# A Minibinder Against a Plant Ankyrin Repeat Protein

Our starting design is a 71-residue minibinder that lays two helices against an ankyrin repeat family protein from Amygdaloideae. Nothing here is measured: structures and binding outcomes alike are computational predictions.

The target: MATDLEDEHIVEELVQLMSEEDLELKDNEGWTALALAAQRGNIKMVECMVRKSKKILSIPTEEENMTPILHASINEHWDVVDYLYSVTPLQDLMPEKGPYGATLLRNFIIGMKFGSLPSKI

The starting design: SHFSIREIKNILKRLLKEQKEDGDDDDDEEKRPEKKQLIITLFKALIDKIWRRRNGGDGDDDDDDDEEKLQ

Folding the sequences together gives this model.
């Protein structure tokens, strides 16, 4: 459907107008825009936001305490997980209990190739 | 209400332009939580509306958001 390309242009235009600080905002449920896009599996929106700001990769949603890569992995959006893994700083993949732990690894085993992970370990 | 994707985009563009004009370095970041909250709320609503159109909205498209309005 031709509207898919138009929708992505709309989001890209808005991200260009937004500052890095705007992308760091949480809504009243504690979600950033990146976390929502990752949870929904929209790779183009994810890429466009991450090109604007790297800090948002590490901002977790408040109730879930999950970063965007975790939201993508739990929802099995493997293209988003692979992209986010390639751009997320290693320290944010390896919190003491965090996304490099059993949850992220289990999701990689179920649906992903290990080749994306070893370069960061 | 029943704002279309394009109407939400236009509202967001105005809000973002106002924020740049108002939020120059010397004033209002902490005084403007309402505008910032509206910006992220509308942006998230836009992302959600796009997702619904792609993933299950075909059977319940709202009439105001048909492609005839968006071209």
């Amino acid at each position: 459907m031709a509207t898919d390309l138009e929708d992505e242009h709309i989001v890209e235009e808005l991200v260009q107008l937004m500052s890095e600080e705007d992308l760091e905002l949480k809504d009243n449920e504690g979600w950033t825009a990146l976390a929502l896009a990752a949870q929904r599996g929209n790779i183009k929106m994810v890429e466009c936001m991450v090109r604007k700001s790297k800090k948002i990769l590490s901002i977790p949603t408040e109730e879930e305490n999950m970063t965007p890569i975790l939201h993508a992995s739990i929802n099995e959006h493997w293209d988003v997980v692979d992209y986010l893994y390639s751009v997320t700083p290693l320290q944010d993949l390896m919190p003491e209990k965090g996304p490099y732990g059993a949850t992220l690894l289990r999701n990689f085993i179920i649906g992903m190739k290990f080749g994306s992970l070893p370069s960061k370990i | 209400s029943h704002f279309s994707i394009r109407e939400i985009k236009n509202i967001l563009k105005r809000l973002l332009k106002e924020q740049k004009e108002d939020g120059d370095d010397d004033d209002d970041e902490e005084k403007r939580p309402e505008k910032k909250q509206l910006i992220i709320t509308l942006f998230k609503a836009l992302i959600d509306k796009i997702w619904r159109r792609r993933n299950g909205g075909d059977g319940d498209d709202d009439d105001d958001d048909d492609e005839e309005k968006l071209q």

I'll always flag target residues; the others are the binder's. On helix 1, Leu12 and Leu16 cover target Leu14, Leu17 and Met18. On helix 2, Phe43 sits in a hydrophobic patch including target Val11 and Met49, with Ile47 and Ile50 alongside. Salt bridges line the edges.

A script picks the substitutions. Each mutant is built on, and compared with, the best design so far, and only improvements carry forward.

## The hydrophobic center and its rim

With glycine in place of Lys9, threonine in place of Lys31, asparagine in place of Asp48 and lysine in place of Arg53, the binder is predicted to outperform the start. Gly9 largely lets go of target Ile10 and Leu14, while Ile5 gains contact with target Asp7. Asn48 holds target Arg40 by a hydrogen bond instead of a salt bridge, Lys53 keeps the bridge to target Asp7, and position 31 stays unengaged. We can't assign the credit, but all four carry forward.

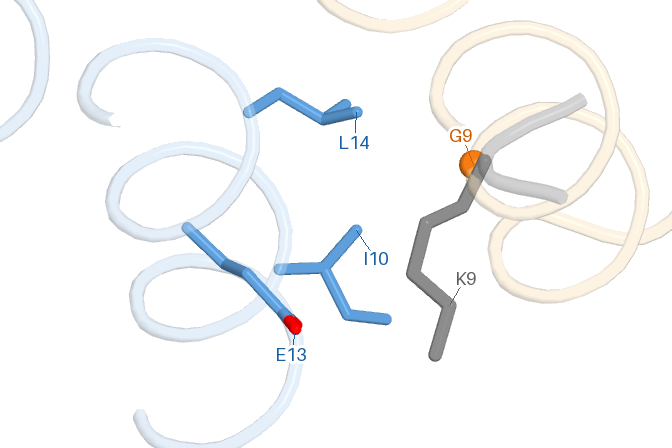
Glycine in place of Lys9 near target Ile10 and Leu14, with the old side chain gray, the new residue orange and the target blue. Throughout, dashed lines are the polar contacts of just the one model drawn; the text goes by what most predictions agree on, which may be fewer bonds.

For predicted binding, valine in place of Leu16, leucine in place of Gln37 and Asn48, and tyrosine in place of Phe43 are very harmful together. No reliable pose emerges. Tyrosine may push a hydroxyl into the hydrophobic patch, and leucine side chains cannot keep the hydrogen bonds to target Asn28 and Arg40.

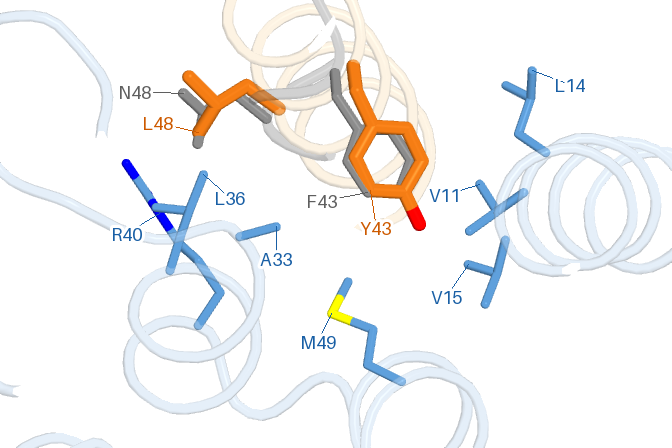
Tyrosine in place of Phe43 and leucine in place of Asn48, near target Val11, Leu14 and Arg40.

Putting lysine in place of Gln19, alanine in place of Ile40 and Lys44, and arginine in place of Lys53 has a roughly neutral influence on predicted binding. Ala40 retains only target Leu25, and Ala44 loses salt bridges to target Asp27 and Glu29. Gains may compensate: Lys19 pairs with target Asp22, Arg53 reaches target Thr3, and Thr41 hydrogen-bonds to the backbone of target Asn28.

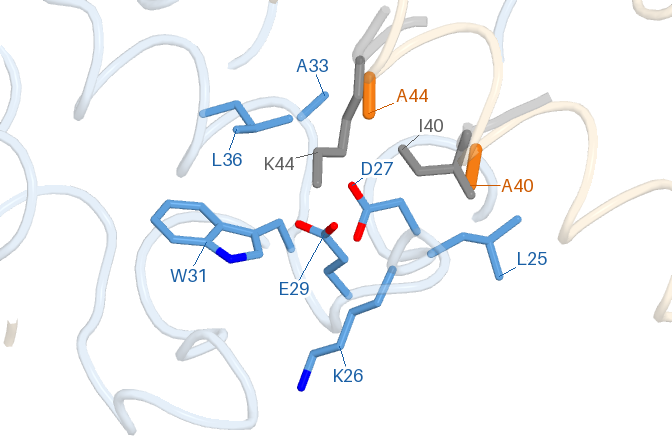
Alanine in place of Ile40 and Lys44, near target Leu25, Asp27 and Glu29.

## Helix 1 and its surroundings

With threonine in place of Ser4, the binder roughly matches the best design so far in predicted binding. Neither residue steadily touches the target from this loop.

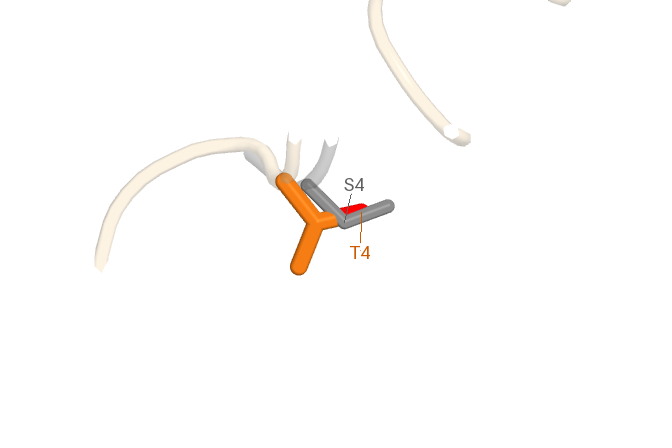
Threonine in place of Ser4, with no target residue nearby.

For modelled binding, lysine in place of Gly9, alanine in place of Lys17, phenylalanine in place of Ile40 and asparagine in place of Gly56 are harmful. Lys9 regains its packing and Phe40 adds target Thr32, while positions 17 and 56 stay unengaged. But Phe43 loses target Leu14, Lys44 loses target Glu29, and Ile47 loses target Ala33. Perhaps the added bulk unseats the center.

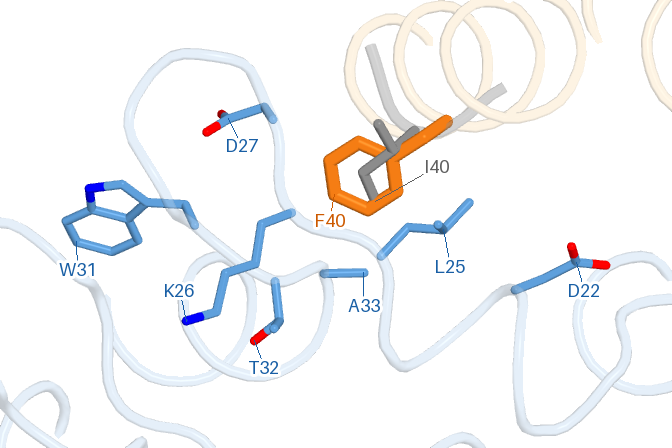
Phenylalanine in place of Ile40, near target Leu25, Thr32 and Ala33.

Within the binding region, glutamate in place of Lys13 has little influence on predicted binding. The salt bridge to target Glu13 disappears, while contact with target Leu17 survives. That bridge appears dispensable.

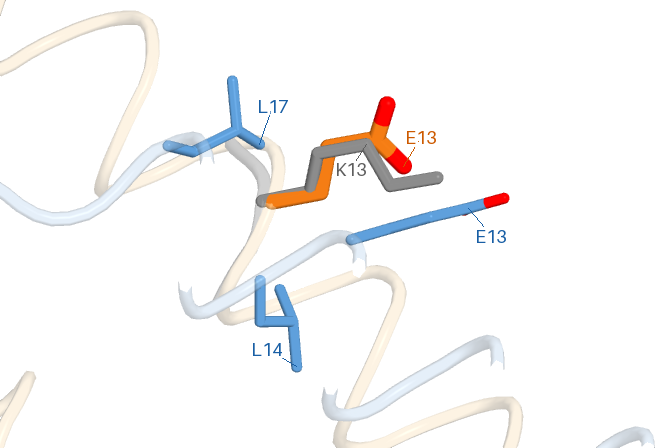
Glutamate in place of Lys13, near target Glu13 and Leu17.

With phenylalanine in place of Ile5 and Lys13, isoleucine in place of Leu16 and asparagine in place of Gln19, the binder is predicted to fall far below the best design so far. Phe5 adds target Ile10, Phe13 trades target Glu13 for Leu14, and Ile16 keeps leucine's partners. However, the shorter Asn19 misses target Asp22, Phe43 loses target Leu14, and Lys44 loses target Glu29. New packing at the edge may come at the center's expense.

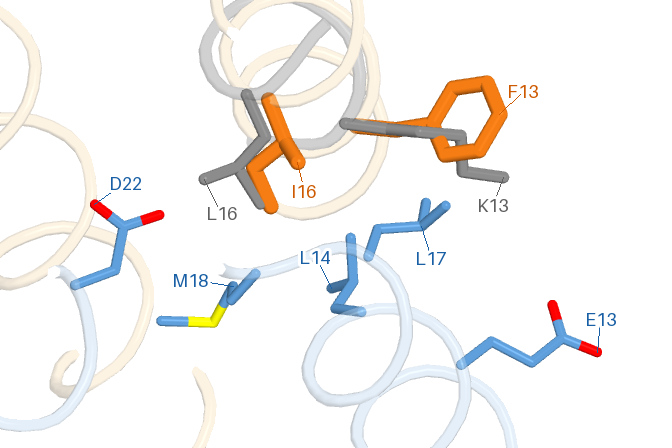
Isoleucine in place of Leu16 and phenylalanine in place of Lys13, near target Leu14, Leu17 and Met18.

## The binding faces of both helices

For computed binding, tryptophan in place of Arg6, alanine in place of Leu16, valine in place of Ile50 and methionine in place of Arg54 are very harmful. The mutant cannot be placed with confidence. Arg6 only grazes the target beforehand, so likelier causes are shrinking two hydrophobic side chains and removing the charge that pairs with target Asp4 and Glu8.

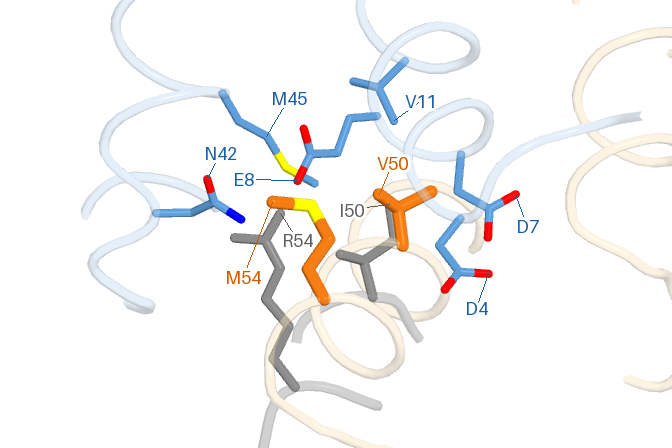
Valine in place of Ile50 and methionine in place of Arg54, near target Asp4, Glu8 and Met45.

Along helix 2, phenylalanine in place of Lys36, tyrosine in place of Gln37, valine in place of Lys44 and asparagine in place of Ile50 strongly disfavor predicted binding. The pose is uncertain, so we reason from the old contacts. Valine cannot form salt bridges with target Asp27 and Glu29, and polar asparagine probably suits target Met45 poorly.

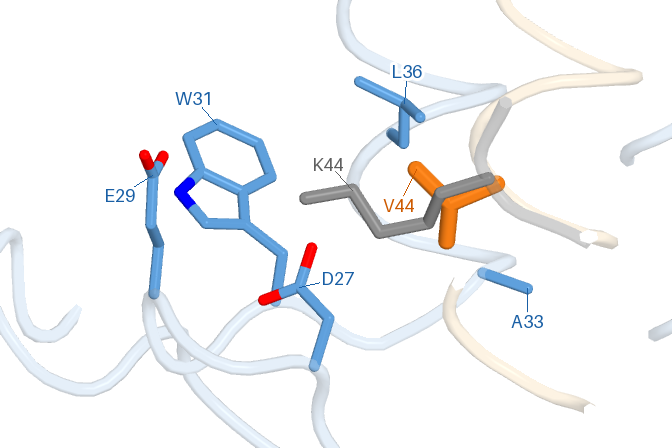
Valine in place of Lys44, near target Asp27, Glu29 and Leu36.

With phenylalanine in place of Leu12 and Ile47, isoleucine in place of Leu16 and valine in place of Thr41, the binder is expected to greatly underperform the best design so far. Again, there is no dependable pose. Leu12 fits against target Leu14, and Ile47 against target Ala33, Leu36 and Met45; aromatic rings may crowd those spaces.

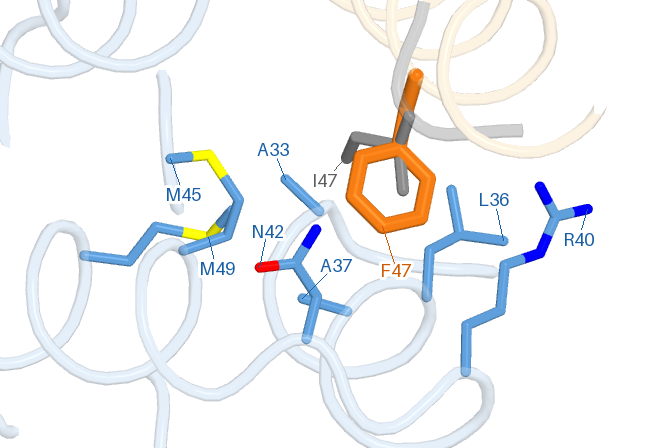
Phenylalanine in place of Ile47, near target Ala33, Leu36 and Met45.

## Helix 2 and the target's loop

For predicted binding, alanine in place of Pro33 is beneficial, and it carries forward. Neither residue has a lasting target contact, so contacts don't explain the gain. Alanine may steady helix 2, since it favors helices and has the backbone hydrogen-bond donor that proline lacks.

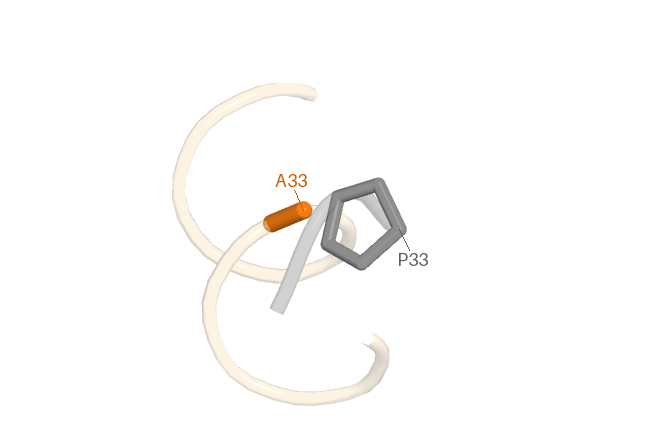
Alanine in place of Pro33, with no target residue nearby.

Together, glutamate in place of Asp22, arginine in place of Glu34, asparagine in place of Thr41 and alanine in place of Lys44 favor modelled binding, and all carry forward. Binder positions 22 and 34 stay unengaged. Asn41, unlike the threonine it replaces, hydrogen-bonds to both backbone and side chain of target Asn28. Ala44 still touches target Asp27 but gives up lysine's salt bridges, and Ile40 and Ile47 shed some packing. The new hydrogen bonds may outweigh those losses.

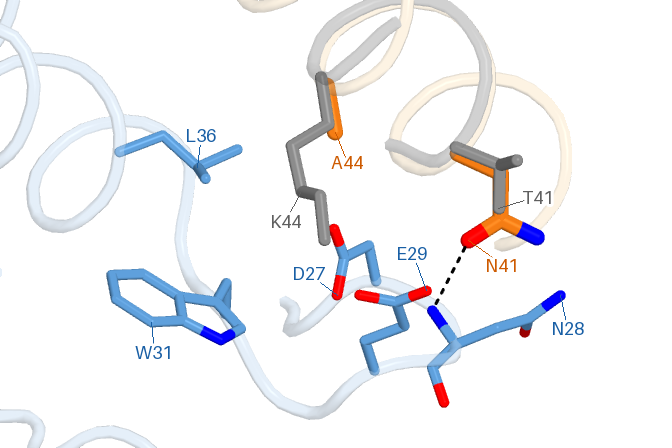
Alanine in place of Lys44 and asparagine in place of Thr41, near target Asp27, Asn28 and Glu29.

## The aliphatic contacts and the tail

With isoleucine in place of Arg6, alanine in place of Leu16, and valine in place of Ile47 and Lys53, the binder is predicted to trail the best design so far by a wide margin. Salt bridges to target Glu6 and Asp7 vanish, Ala16 merely brushes target Leu17, and Val47 loses target Ala33. Lys17 picks up target Leu17 and Lys36 shifts to target Glu21, apparently without making up the difference.

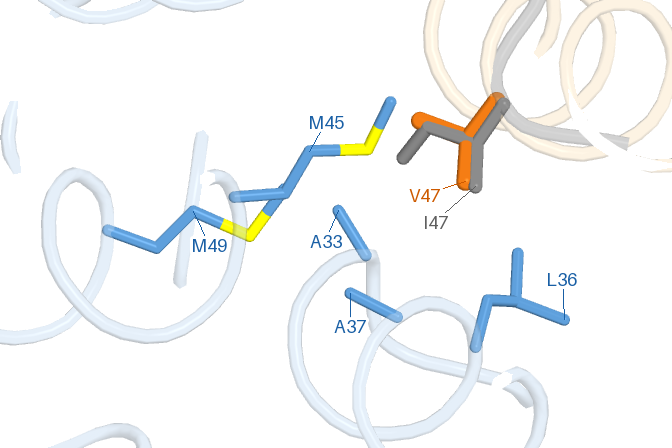
Valine in place of Ile47, near target Ala33 and Met45.

For computed binding, isoleucine in place of Glu68 is essentially inconsequential. This tail position has no steady partner on the target either way.

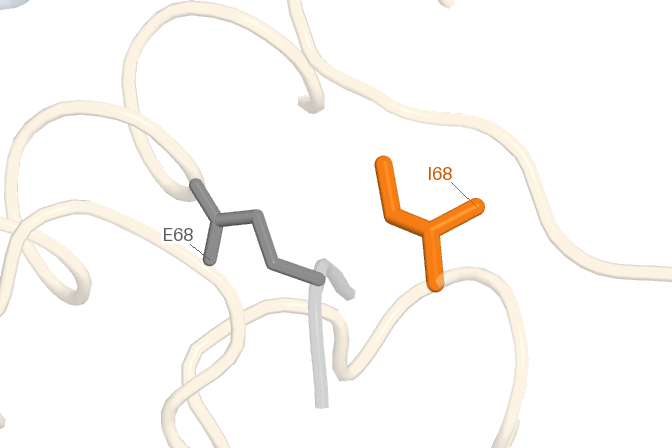
Isoleucine in place of Glu68, with the old binder overlaid on the new pose and no target residue nearby.

Within the binding region, glutamate in place of Leu12, tryptophan in place of Leu16, glutamine in place of Asn41 and valine in place of Ile47 strongly disfavor predicted binding. Without a trustworthy pose, we have only suspects: a charge against target Leu14, altered hydrophobic shapes, and an amide that overshoots target Asn28.

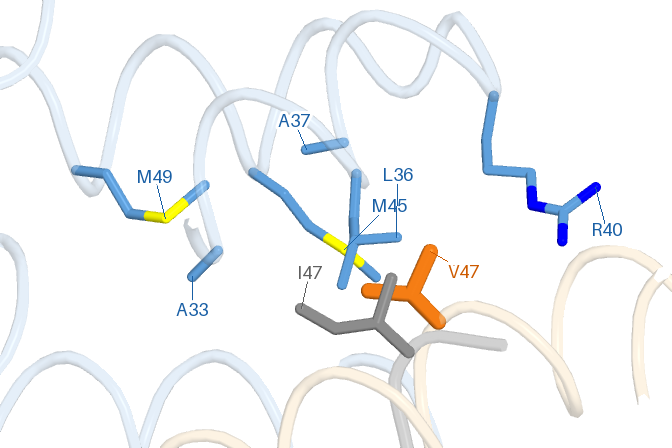
Valine in place of Ile47, near target Ala33, Leu36 and Met45.

## Around target Asn28

With lysine in place of Ala44, the binder is predicted to underperform the best design so far. Notice that the salt bridges to target Asp27 and Glu29 return, along with packing against target Leu36. But Asn41 loses its hydrogen bond to the side chain of target Asn28. This single substitution suggests that, once Asn41 is present, leaving it room matters more than pairing charges.

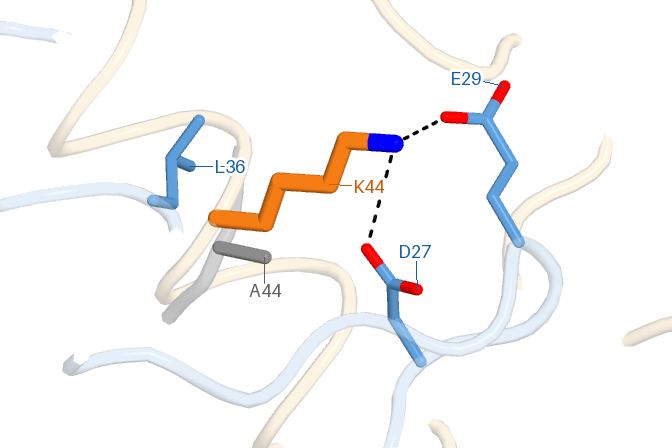
Lysine in place of Ala44, near target Asp27, Glu29 and Leu36.

For modelled binding, glutamine in place of Gly9, leucine in place of Ile40, isoleucine in place of Asn41 and arginine in place of Lys53 are very harmful. Gln9 gains a hydrogen bond to target Glu13, Leu40 covers more of the target's loop, and Arg53 keeps its salt bridge. Yet Ile41 forfeits the hydrogen bonds to target Asn28, a plausible cause, and Ile5, Lys13 and Ala44 also lose packing.

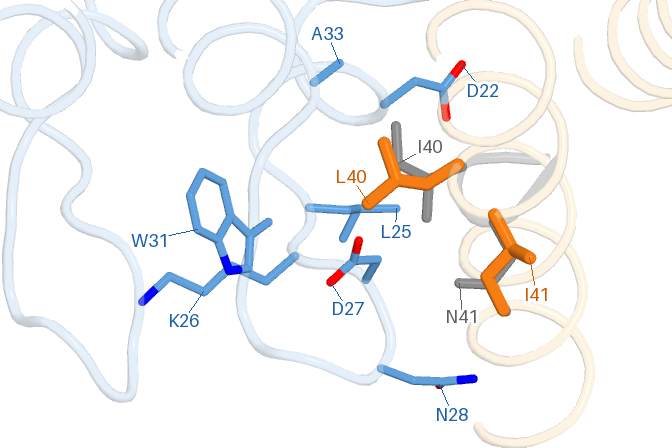
Leucine in place of Ile40 and isoleucine in place of Asn41, near target Leu25, Asp27 and Asn28.

## The whole interface

The best design overall carries Gly9, Glu22, Thr31, Ala33, Arg34, Asn41, Ala44, Asn48 and Lys53. It is predicted to bind far better than the start, with a confidently modelled interface.

Its sequence: SHFSIREIGNILKRLLKEQKEEGDDDDDEETRARKKQLIINLFAALINKIWRKRNGGDGDDDDDDDEEKLQ

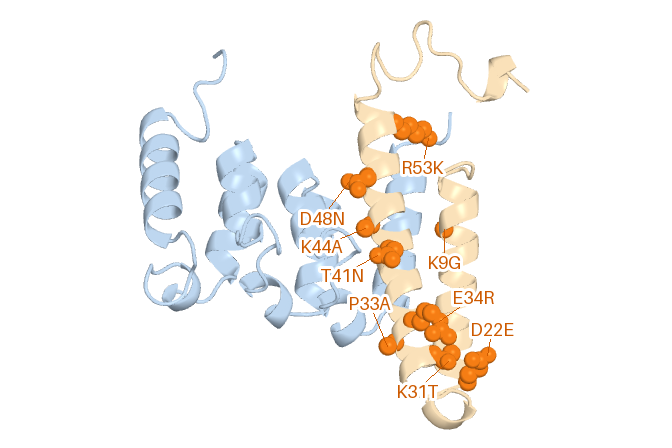
The final complex, with the target pale blue, the binder pale orange and side chains that differ from the start as orange spheres.

So what does this target want? The predictions favor a hydrophobic center of Leu12, Leu16, Phe43, Ile47 and Ile50. Every mutant that alters it fares far worse, though always with several substitutions at once, so individual contributions remain uncertain.

Around that center, they favor asparagine at 41 to meet target Asn28, with a small alanine at 44, and alanine over proline at 33. The favored design also keeps positive charges at 6, 53 and 54 facing the target's acidic first helix, with Asn48 and Trp51 against target Arg40.

On these predictions, avoid resizing the central side chains or making them polar, and avoid adding salt bridges or packing at the cost of the hydrogen bonds to target Asn28.